# Mutations in a nanobody against a Campylobacter cation transporter

The target was a cation transporter from Campylobacter, possibly a single domain of it.

Target sequence: MIQKYEISGLCCSNCAAKIEANIAKLDGVNEASINYIGMKILLDFDESKKDEILKATQNIMNKIEPGMSIKF

Starting nanobody, numbered sequentially along the chain: QVQLVESGGGLVQAGGSLRLSCAASGRTDSISGYGWFRQAPGKERESVAAIRVRDGITHYADSVKGRFTISRDNSKNTVYLQMNSLKPEDTAVYYCAALYESYSESEPDEIYWGQGTQVTVSS

This is the structural model for those sequences.
């Protein structure tokens, strides 16, 4: 399933790339792509694993960029 | 279709200031955000600053935070980048970008680019 979520607090392109790479490694994630201008993330993922993927996504963002947030 | 035209680039000494402008024309009432990007010789294009149209929220790269300010003139479809305390490492071609957000969740957003304006900061 493809979903777009609002994000805030993104600081740099290197942080964005690192976050994308770590989310893309999650089991059941096909794609993670951050839109810097729109302040959104696109996730393509296995719908049956939605809750654990979204929780892990929040954790990855908090670890790499503590000032960043995502709105589910 | 949108057309973006950057201006205001040039040669400036370190510590100086420049103000870049980006005039948008064509299908402008559907633009959801604007950004400034830059590309130095031999480097990949990187994000510098962005502004969201609906609420005016701005974002900056760490390397320019506190020195650069993005702003928008609502009446003229024009976006600005005020660049203060310029450093030689700010030397790059600066590009304006416009974002059209797709309302369909299964369709990608569209980004349109300007032609770029050269900024050169001498030591």
């Amino acid at each position: 399933m493809i979903q777009k979520y609002e994000i805030s607090g993104l600081c740099c392109s290197n942080c964005a790339a690192k976050i994308e790479a770590n989310i893309a490694k999650l089991d059941g994630v096909n794609e993670a792509s951050i839109n810097y201008i729109g302040m959104k993330i696109l996730l393509d993922f296995d719908e049956s694993k939605k809750d654990e993927i979204l929780k892990a996504t929040q954790n990855i963002m908090n670890k790499i960029e503590p000032g960043m947030s995502i709105k589910f | 279709q949108v057309q973006l035209v950057e201006s205001g680039g040039g040669l400036v000494q370190a510590g100086g200031s420049l103000r870049l402008s980006c005039a948008a024309s064509g299908r402008t009432d559907s633009i959801s955000g604007y950004g400034w990007f830059r590309q130095a010789p031999g480097k990949e294009r990187e994000s510098v600053a962005a502004i969201r149209v609906r609420d005016g929220i701005t974002h900056y790269a760490d390397s320019v935070k506190g020195r650069f300010t993005i702003s928008r003139d609502n009446s003229k479809n024009t976006v600005y980048l005020q660049m203060n305390s310029l450093k030689p490492e700010d030397t790059a071609v600066y590009y304006c970008a416009a974002l059209y957000e797709s309302y369909s969740e299964s369709e990608p957003d569209e980004i349109y680019w300007g032609q770029g304006t050269q900024v050169t900061v001498s030591s």

All structures and changes in binding described here were computed, not measured.

## p.Glu105Lys + p.Ile111Met

The CDR3 mutations p.Glu105Lys + p.Ile111Met were predicted to improve binding. The starting nanobody could not be placed reliably on the target, whereas this variant adopted a defined pose. Its Lys105 formed a backbone-to-backbone hydrogen bond with target Lys4, and its Met111 packed against target Ile37. Methionine's flexible, nonpolar chain plausibly suited that hydrophobic residue, although neither mutation could be credited separately. The variant became the running best.

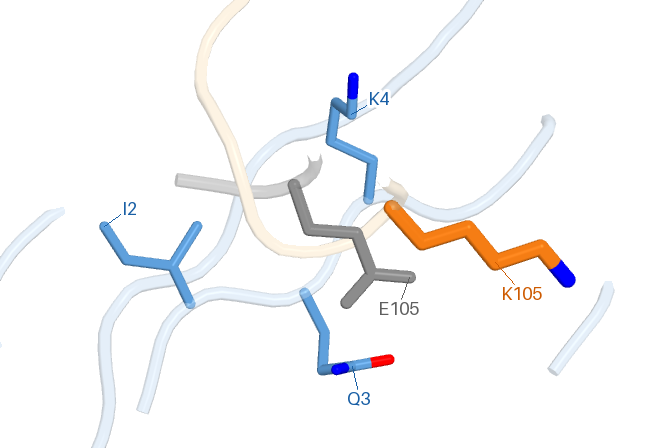
The p.Glu105Lys site, with the old side chain in gray, the new one in orange and target Ile2, Gln3 and Lys4 in blue. In every panel, a dashed line is a polar contact in that particular model; the text counts only contacts that most of the models share.

## p.Glu101Gln + p.Ser104Asn

Computed binding went down with p.Glu101Gln + p.Ser104Asn, both in CDR3. In the running best, Glu101 packed against target Lys40 and formed a salt bridge with it, while Ser104 made a backbone hydrogen bond to target Lys4. The variant had no dependable pose and was dropped. Glutamine keeps the shape of glutamate without its charge, so losing the salt bridge was a possible cause, though Asn104 may have contributed.

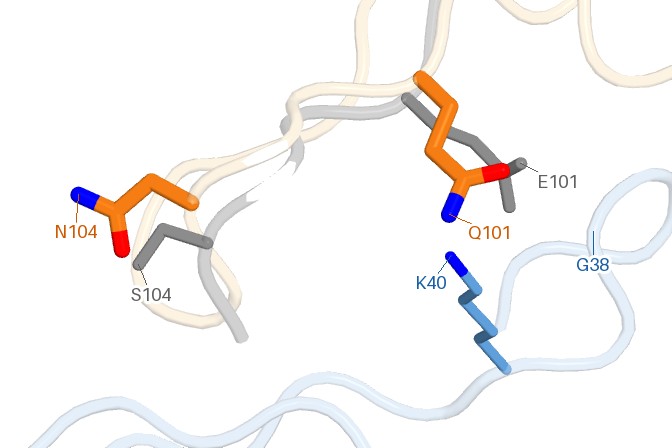
The p.Glu101Gln + p.Ser104Asn mutations, with target Gly38 and Lys40.

## p.Glu101Trp

On its own, p.Glu101Trp was predicted to destabilize the complex severely. It replaced the CDR3 acid paired with target Lys40 with a bulky, neutral ring, and the pose became uncertain. Together with the glutamine result, this suggested that a negative charge mattered here. Glu101 was retained.

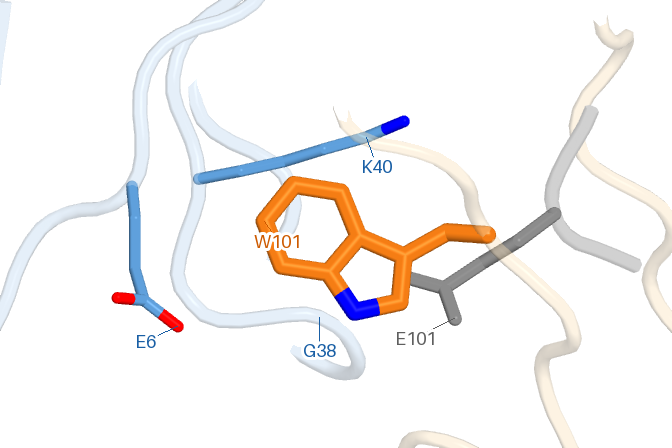
The p.Glu101Trp site, with target Glu6, Gly38 and Lys40.

## p.Ala50Asn + p.Pro108Glu

The combination p.Ala50Asn + p.Pro108Glu was expected to hurt binding badly. Ala50 in CDR2 had rested against target Tyr36 and Ile37, and Pro108 in CDR3 against target Leu42. Both mutations put polar groups into largely nonpolar contacts, and removing proline may also have loosened the loop. No reliable pose remained to distinguish these effects, and neither mutation was kept.

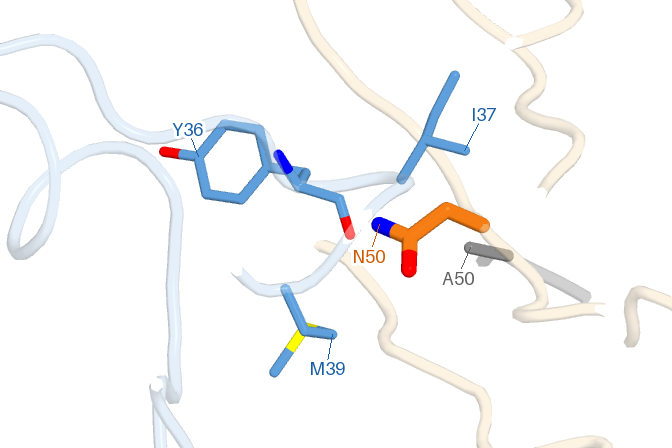
The p.Ala50Asn site, with target Tyr36, Ile37 and Met39.

## p.Gly33Trp

Computed binding fell sharply with p.Gly33Trp in CDR1. The nanobody's Gly33 had only grazed target Ile37, and the tryptophan variant could not be positioned with confidence. A faint contact evidently did not imply spare room: the large ring may have crowded the interface or distorted the loop. Glycine stayed.

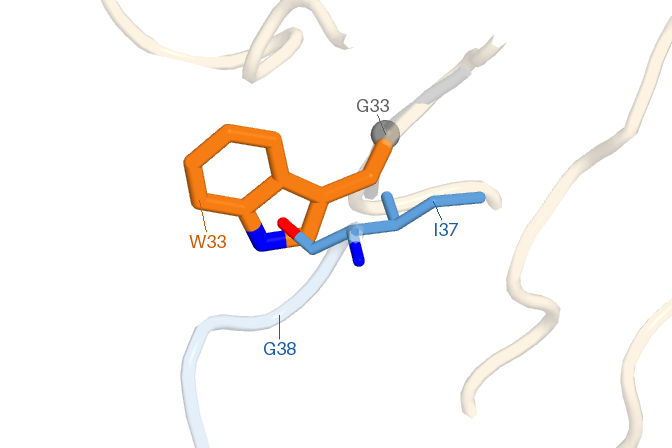
The p.Gly33Trp variant laid onto the earlier design's pose, with target Ile37 and Gly38.

## p.Asp109Tyr

In CDR3, p.Asp109Tyr was predicted to impair binding. Asp109 had formed salt bridges with target Lys4 and Lys40, which a neutral tyrosine could not reproduce. The loss of this charge pairing probably contributed to the variant's lack of a settled pose. The running best was unchanged.

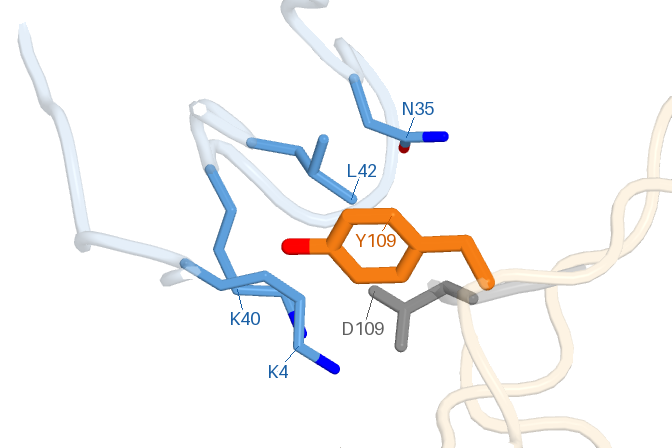
The p.Asp109Tyr variant laid onto the earlier design's pose, with target Lys4, Asn35, Lys40 and Leu42.

## p.Ser106Glu + p.Glu107Gly

The adjacent CDR3 mutations p.Ser106Glu + p.Glu107Gly were expected to hurt binding. Ser106 had hydrogen-bonded to target Gln3, and the backbone of Glu107 to target Lys4. The variant gave no trustworthy pose and was set aside. The longer, charged glutamate may have fitted poorly in place of serine, or glycine may have made this stretch too mobile.

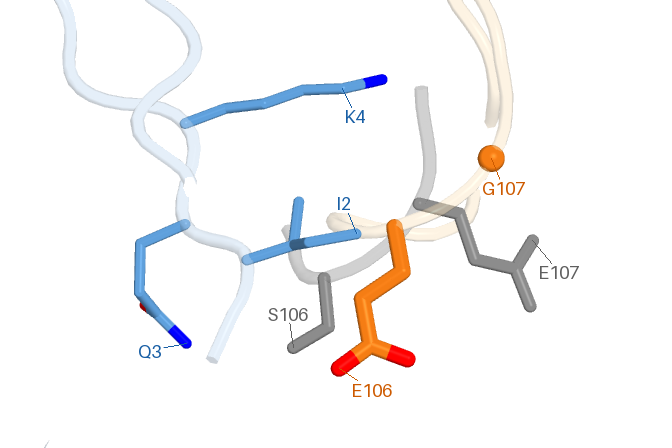
The p.Ser106Glu + p.Glu107Gly mutations, with target Ile2, Gln3 and Lys4.

## p.Arg52Lys

The conservative CDR2 mutation p.Arg52Lys was predicted to stabilize the complex. Arg52 had made no persistent contact with the target, whereas Lys52 packed against target Gly38. Lysine's slimmer tip may have approached this loop more easily than arginine's broad guanidinium group. Although nanobody His59 lost its hydrogen bond to the backbone of target Tyr36, the variant became the running best.

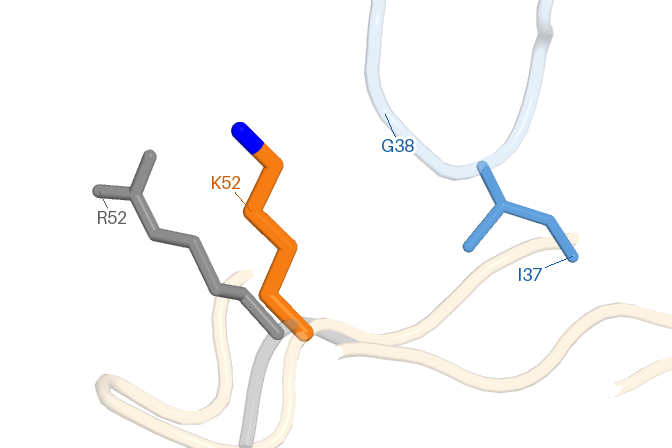
The p.Arg52Lys site, with target Ile37 and Gly38.

## p.Arg54Lys + p.Tyr100Val

Computed binding was essentially unchanged by p.Arg54Lys + p.Tyr100Val. Neither position 54 in CDR2 nor position 100 in CDR3 engaged the target consistently, before or after mutation. This fitted a neutral result, although opposing effects could not be excluded. The pair was not adopted.

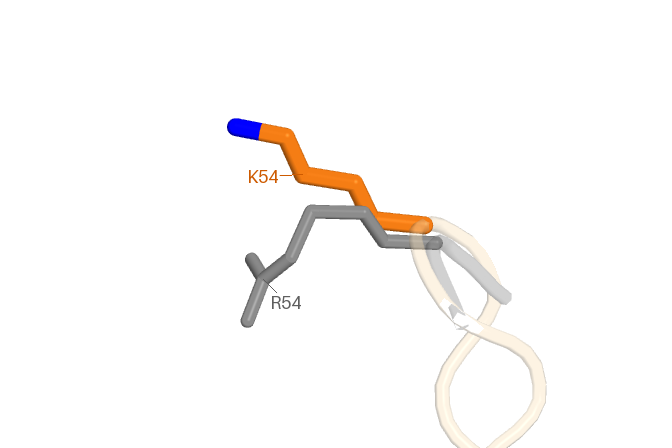
The p.Arg54Lys site, with no target residue close enough to be drawn.

## p.Asp109Tyr

Applied to the running best that now carried Lys52, p.Asp109Tyr again lowered computed binding. This time a pose was obtained. Tyr109 packed against target Lys4, Asn35, Lys40 and Leu42 and hydrogen-bonded to the backbone of the last two, but the aspartate's salt bridges were gone.

Elsewhere, nanobody Ser47 replaced Glu46 in hydrogen bonding to target Ser13, and nanobody His59 regained its bond to the target Tyr36 backbone. In CDR3, Ser102 and Ser106 lost their hydrogen bonds to target Lys4 and Gln3, respectively. The added packing apparently did not compensate for the lost charge pairing and loop contacts, so Asp109 remained.

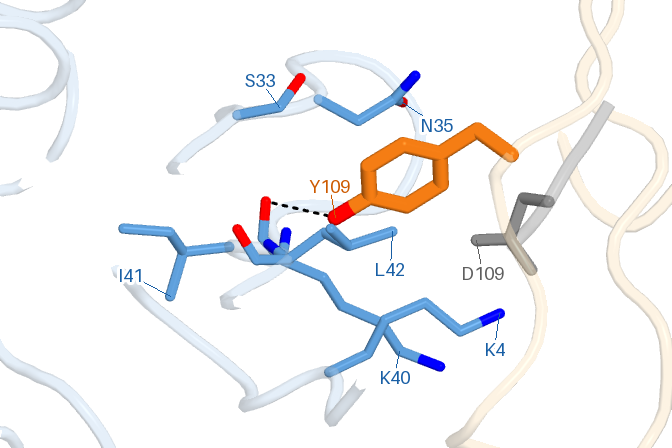
The p.Asp109Tyr site, with target residues including Lys4, Asn35, Lys40 and Leu42.

## p.Ser106Glu + p.Pro108Leu

A large loss of binding was predicted for p.Ser106Glu + p.Pro108Leu in CDR3. Ser106 had hydrogen-bonded to target Gln3 and Pro108 had packed against target Leu42, but the variant had no well-defined pose. Both proline replacements, one charged and one hydrophobic, had now fared badly, hinting that the ring's shape or rigidity mattered. Neither was tested alone, however, and Glu106 had also appeared in an earlier unfavorable pair. The variant was discarded.

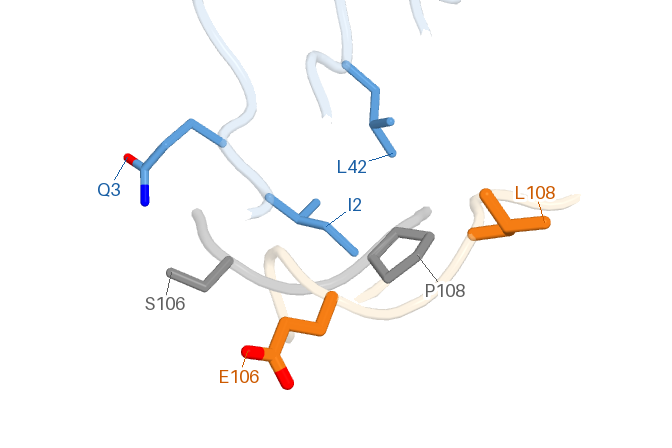
The p.Ser106Glu + p.Pro108Leu mutations, with target Ile2, Gln3 and Leu42.

## p.Leu99Gly + p.Ser104Arg

Computed binding went up with the CDR3 pair p.Leu99Gly + p.Ser104Arg, and the pose shifted. Leu99 had packed against target Asn35 and Ile37, whereas Gly99 only brushed these residues and target Gly38. Arg104 made slight contact with target Lys4 in place of the serine's backbone hydrogen bond.

The gains lay elsewhere. Nanobody Lys52 formed a salt bridge with target Glu6 and a hydrogen bond to the target Met39 backbone, while nanobody Ser32 bonded to the target Gly38 backbone. In exchange, nanobody Glu46 lost its bond to target Ser13, and nanobody Ser47 and Ala50 stopped packing against target Tyr36. Removing the leucine may have let the nanobody settle differently, but the mutations were not separated. Both entered the running best.

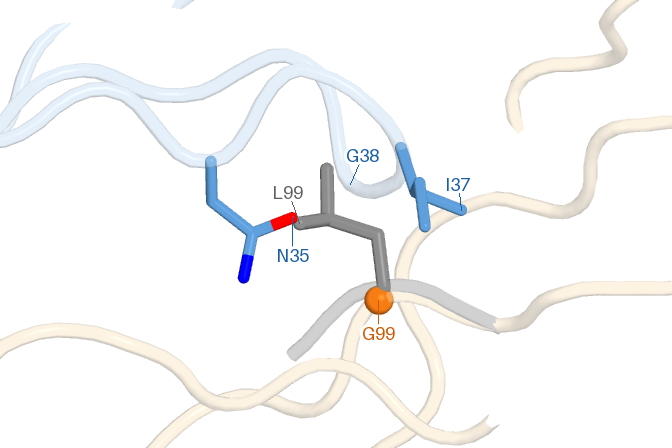
The p.Leu99Gly site, with the old binder laid onto the new pose and target Asn35, Ile37 and Gly38 drawn.

## p.Tyr100Val

Introduced alone into the new running best, p.Tyr100Val was expected to help binding. Both tyrosine and valine at this CDR3 position made only marginal contact with target Asn35, so local contacts did not explain the gain. Nanobody Lys52 did acquire packing against target Glu6, suggesting an indirect effect. The earlier neutral result with Val100 had involved a different pose and an accompanying mutation, either of which could account for the difference. Val100 was carried forward.

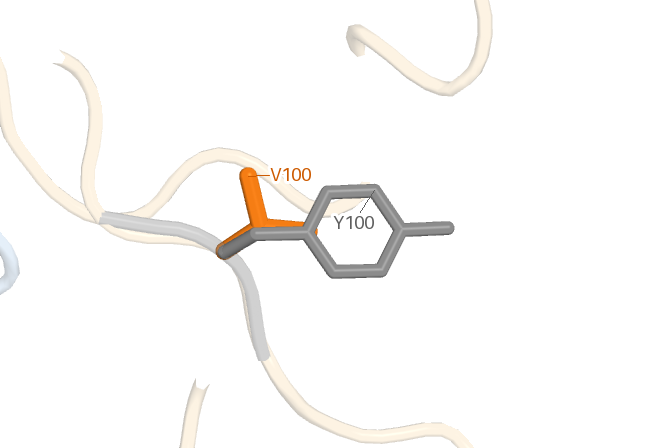
The p.Tyr100Val site, with no target residue near enough to be drawn.

## p.Ser102Gly

The CDR3 mutation p.Ser102Gly was predicted to impair binding. Ser102 had hydrogen-bonded to target Lys4, which Gly102 scarcely reached. Loss of the small polar side chain, perhaps together with added loop flexibility, was the likely cause. Serine was kept.

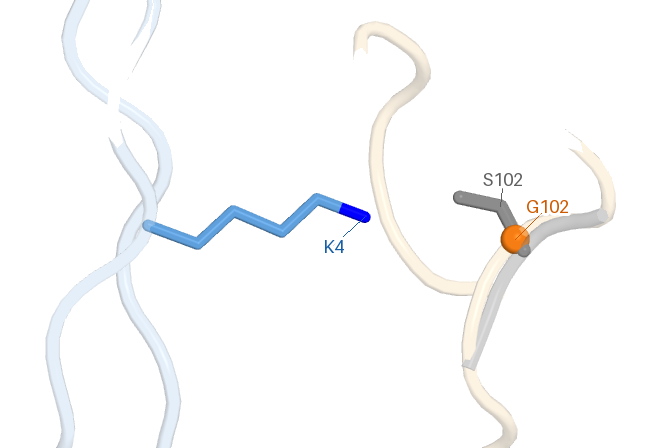
The p.Ser102Gly site, with target Lys4.

## p.Ser102Phe

At the same position, p.Ser102Phe was predicted to destabilize the complex strongly. Phe102 packed against target Ser33, Asn35 and Leu42, and a backbone hydrogen bond to target Lys4 replaced the serine's bond. Nanobody Val100 gained a backbone bond to target Asn35, Glu101 a salt bridge with target Lys4, and Lys105 packing against target Glu31.

However, nanobody Lys52 lost its packing against target Glu6 and its bond to the target Met39 backbone, and nanobody Glu107 lost its backbone bond to target Lys4. The ring seemed to gain contacts by disturbing more valuable ones. Like glycine, it also lacked serine's hydroxyl. The running best stood.

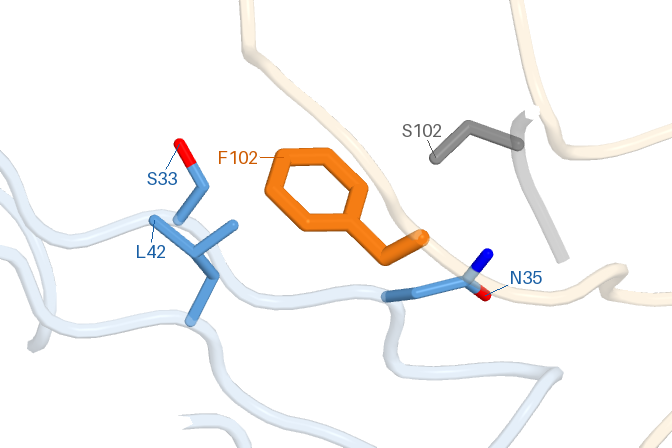
The p.Ser102Phe site, with the old binder laid onto the new pose and target Ser33, Asn35 and Leu42 drawn.

## p.Gly33Tyr + p.Lys52Tyr

Computed binding dropped steeply with p.Gly33Tyr + p.Lys52Tyr. Gly33 in CDR1 had lightly touched target Ile37 and Gly38. Lys52 in CDR2 had packed against target Glu6 and Met39, formed a salt bridge with Glu6, and hydrogen-bonded to the backbone of target Ile7 and Met39. The variant had no reliable pose. Either the lost amine or renewed bulk at position 33 could have been responsible, and neither mutation was kept.

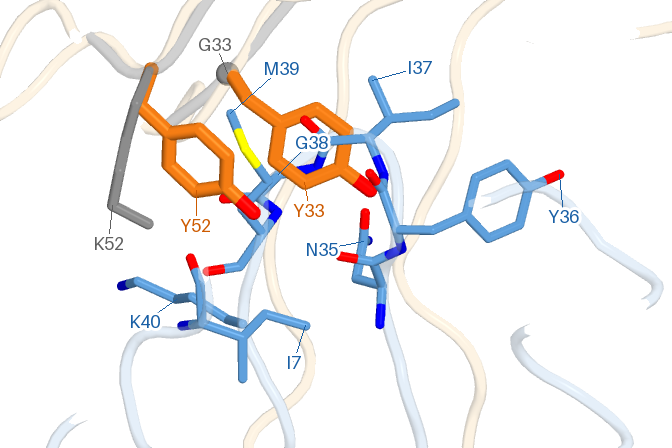
The p.Gly33Tyr + p.Lys52Tyr variant laid onto the earlier design's pose, with target residues including Ile7, Ile37, Gly38 and Met39.

## Final design and target preferences

The best design overall carried p.Arg52Lys + p.Leu99Gly + p.Tyr100Val + p.Ser104Arg + p.Glu105Lys + p.Ile111Met. It had a confidently modelled interface and was predicted to bind far better than the starting nanobody.

Final sequence: QVQLVESGGGLVQAGGSLRLSCAASGRTDSISGYGWFRQAPGKERESVAAIKVRDGITHYADSVKGRFTISRDNSKNTVYLQMNSLKPEDTAVYYCAAGVESYRKSEPDEMYWGQGTQVTVSS

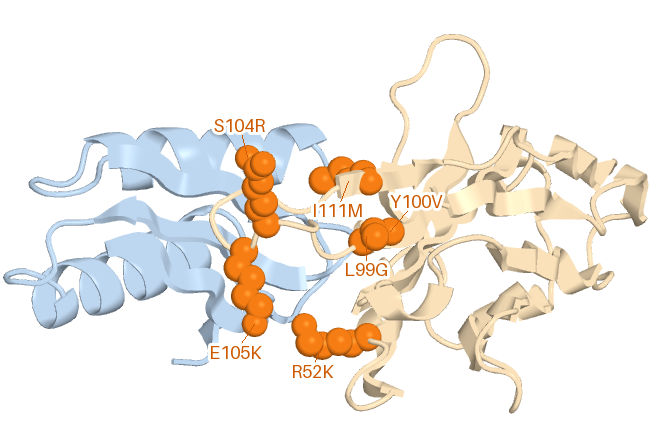
The whole final complex, with the target in pale blue, the binder in pale orange and side chains that differ from the start as orange spheres.

The predictions favored complementary charges on the target's strands. Nanobody Glu101 and Asp109 paired with target Lys40 and Lys4, respectively, while nanobody Lys52 and Arg54 paired with target Glu6. They also favored a CDR3 able to hydrogen-bond along those strands: Ser102 and the backbone of Lys105 and Glu107 bound target Lys4, and the backbone of Asp109 and Glu110 bound target Asn35.

Nonpolar side chains suited target Ile37, which was covered by nanobody Phe37, Ala97, Met111 and Trp113. Nanobody Ser47 and His59 packed against target Leu10, and nanobody Glu44 hydrogen-bonded to target Asn14. These contacts were modelled, but their contributions were not tested individually.

Overall, the predictions favored acids at nanobody positions 101 and 109, lysine at 52, serine at 102, glycine at 33 and, in the final pose, valine at 100. More tentatively, they supported keeping Ser106 and Pro108. They disfavored neutralizing the salt bridges or placing aromatic rings at positions 33, 101, 102 and 109, even where a ring added packing.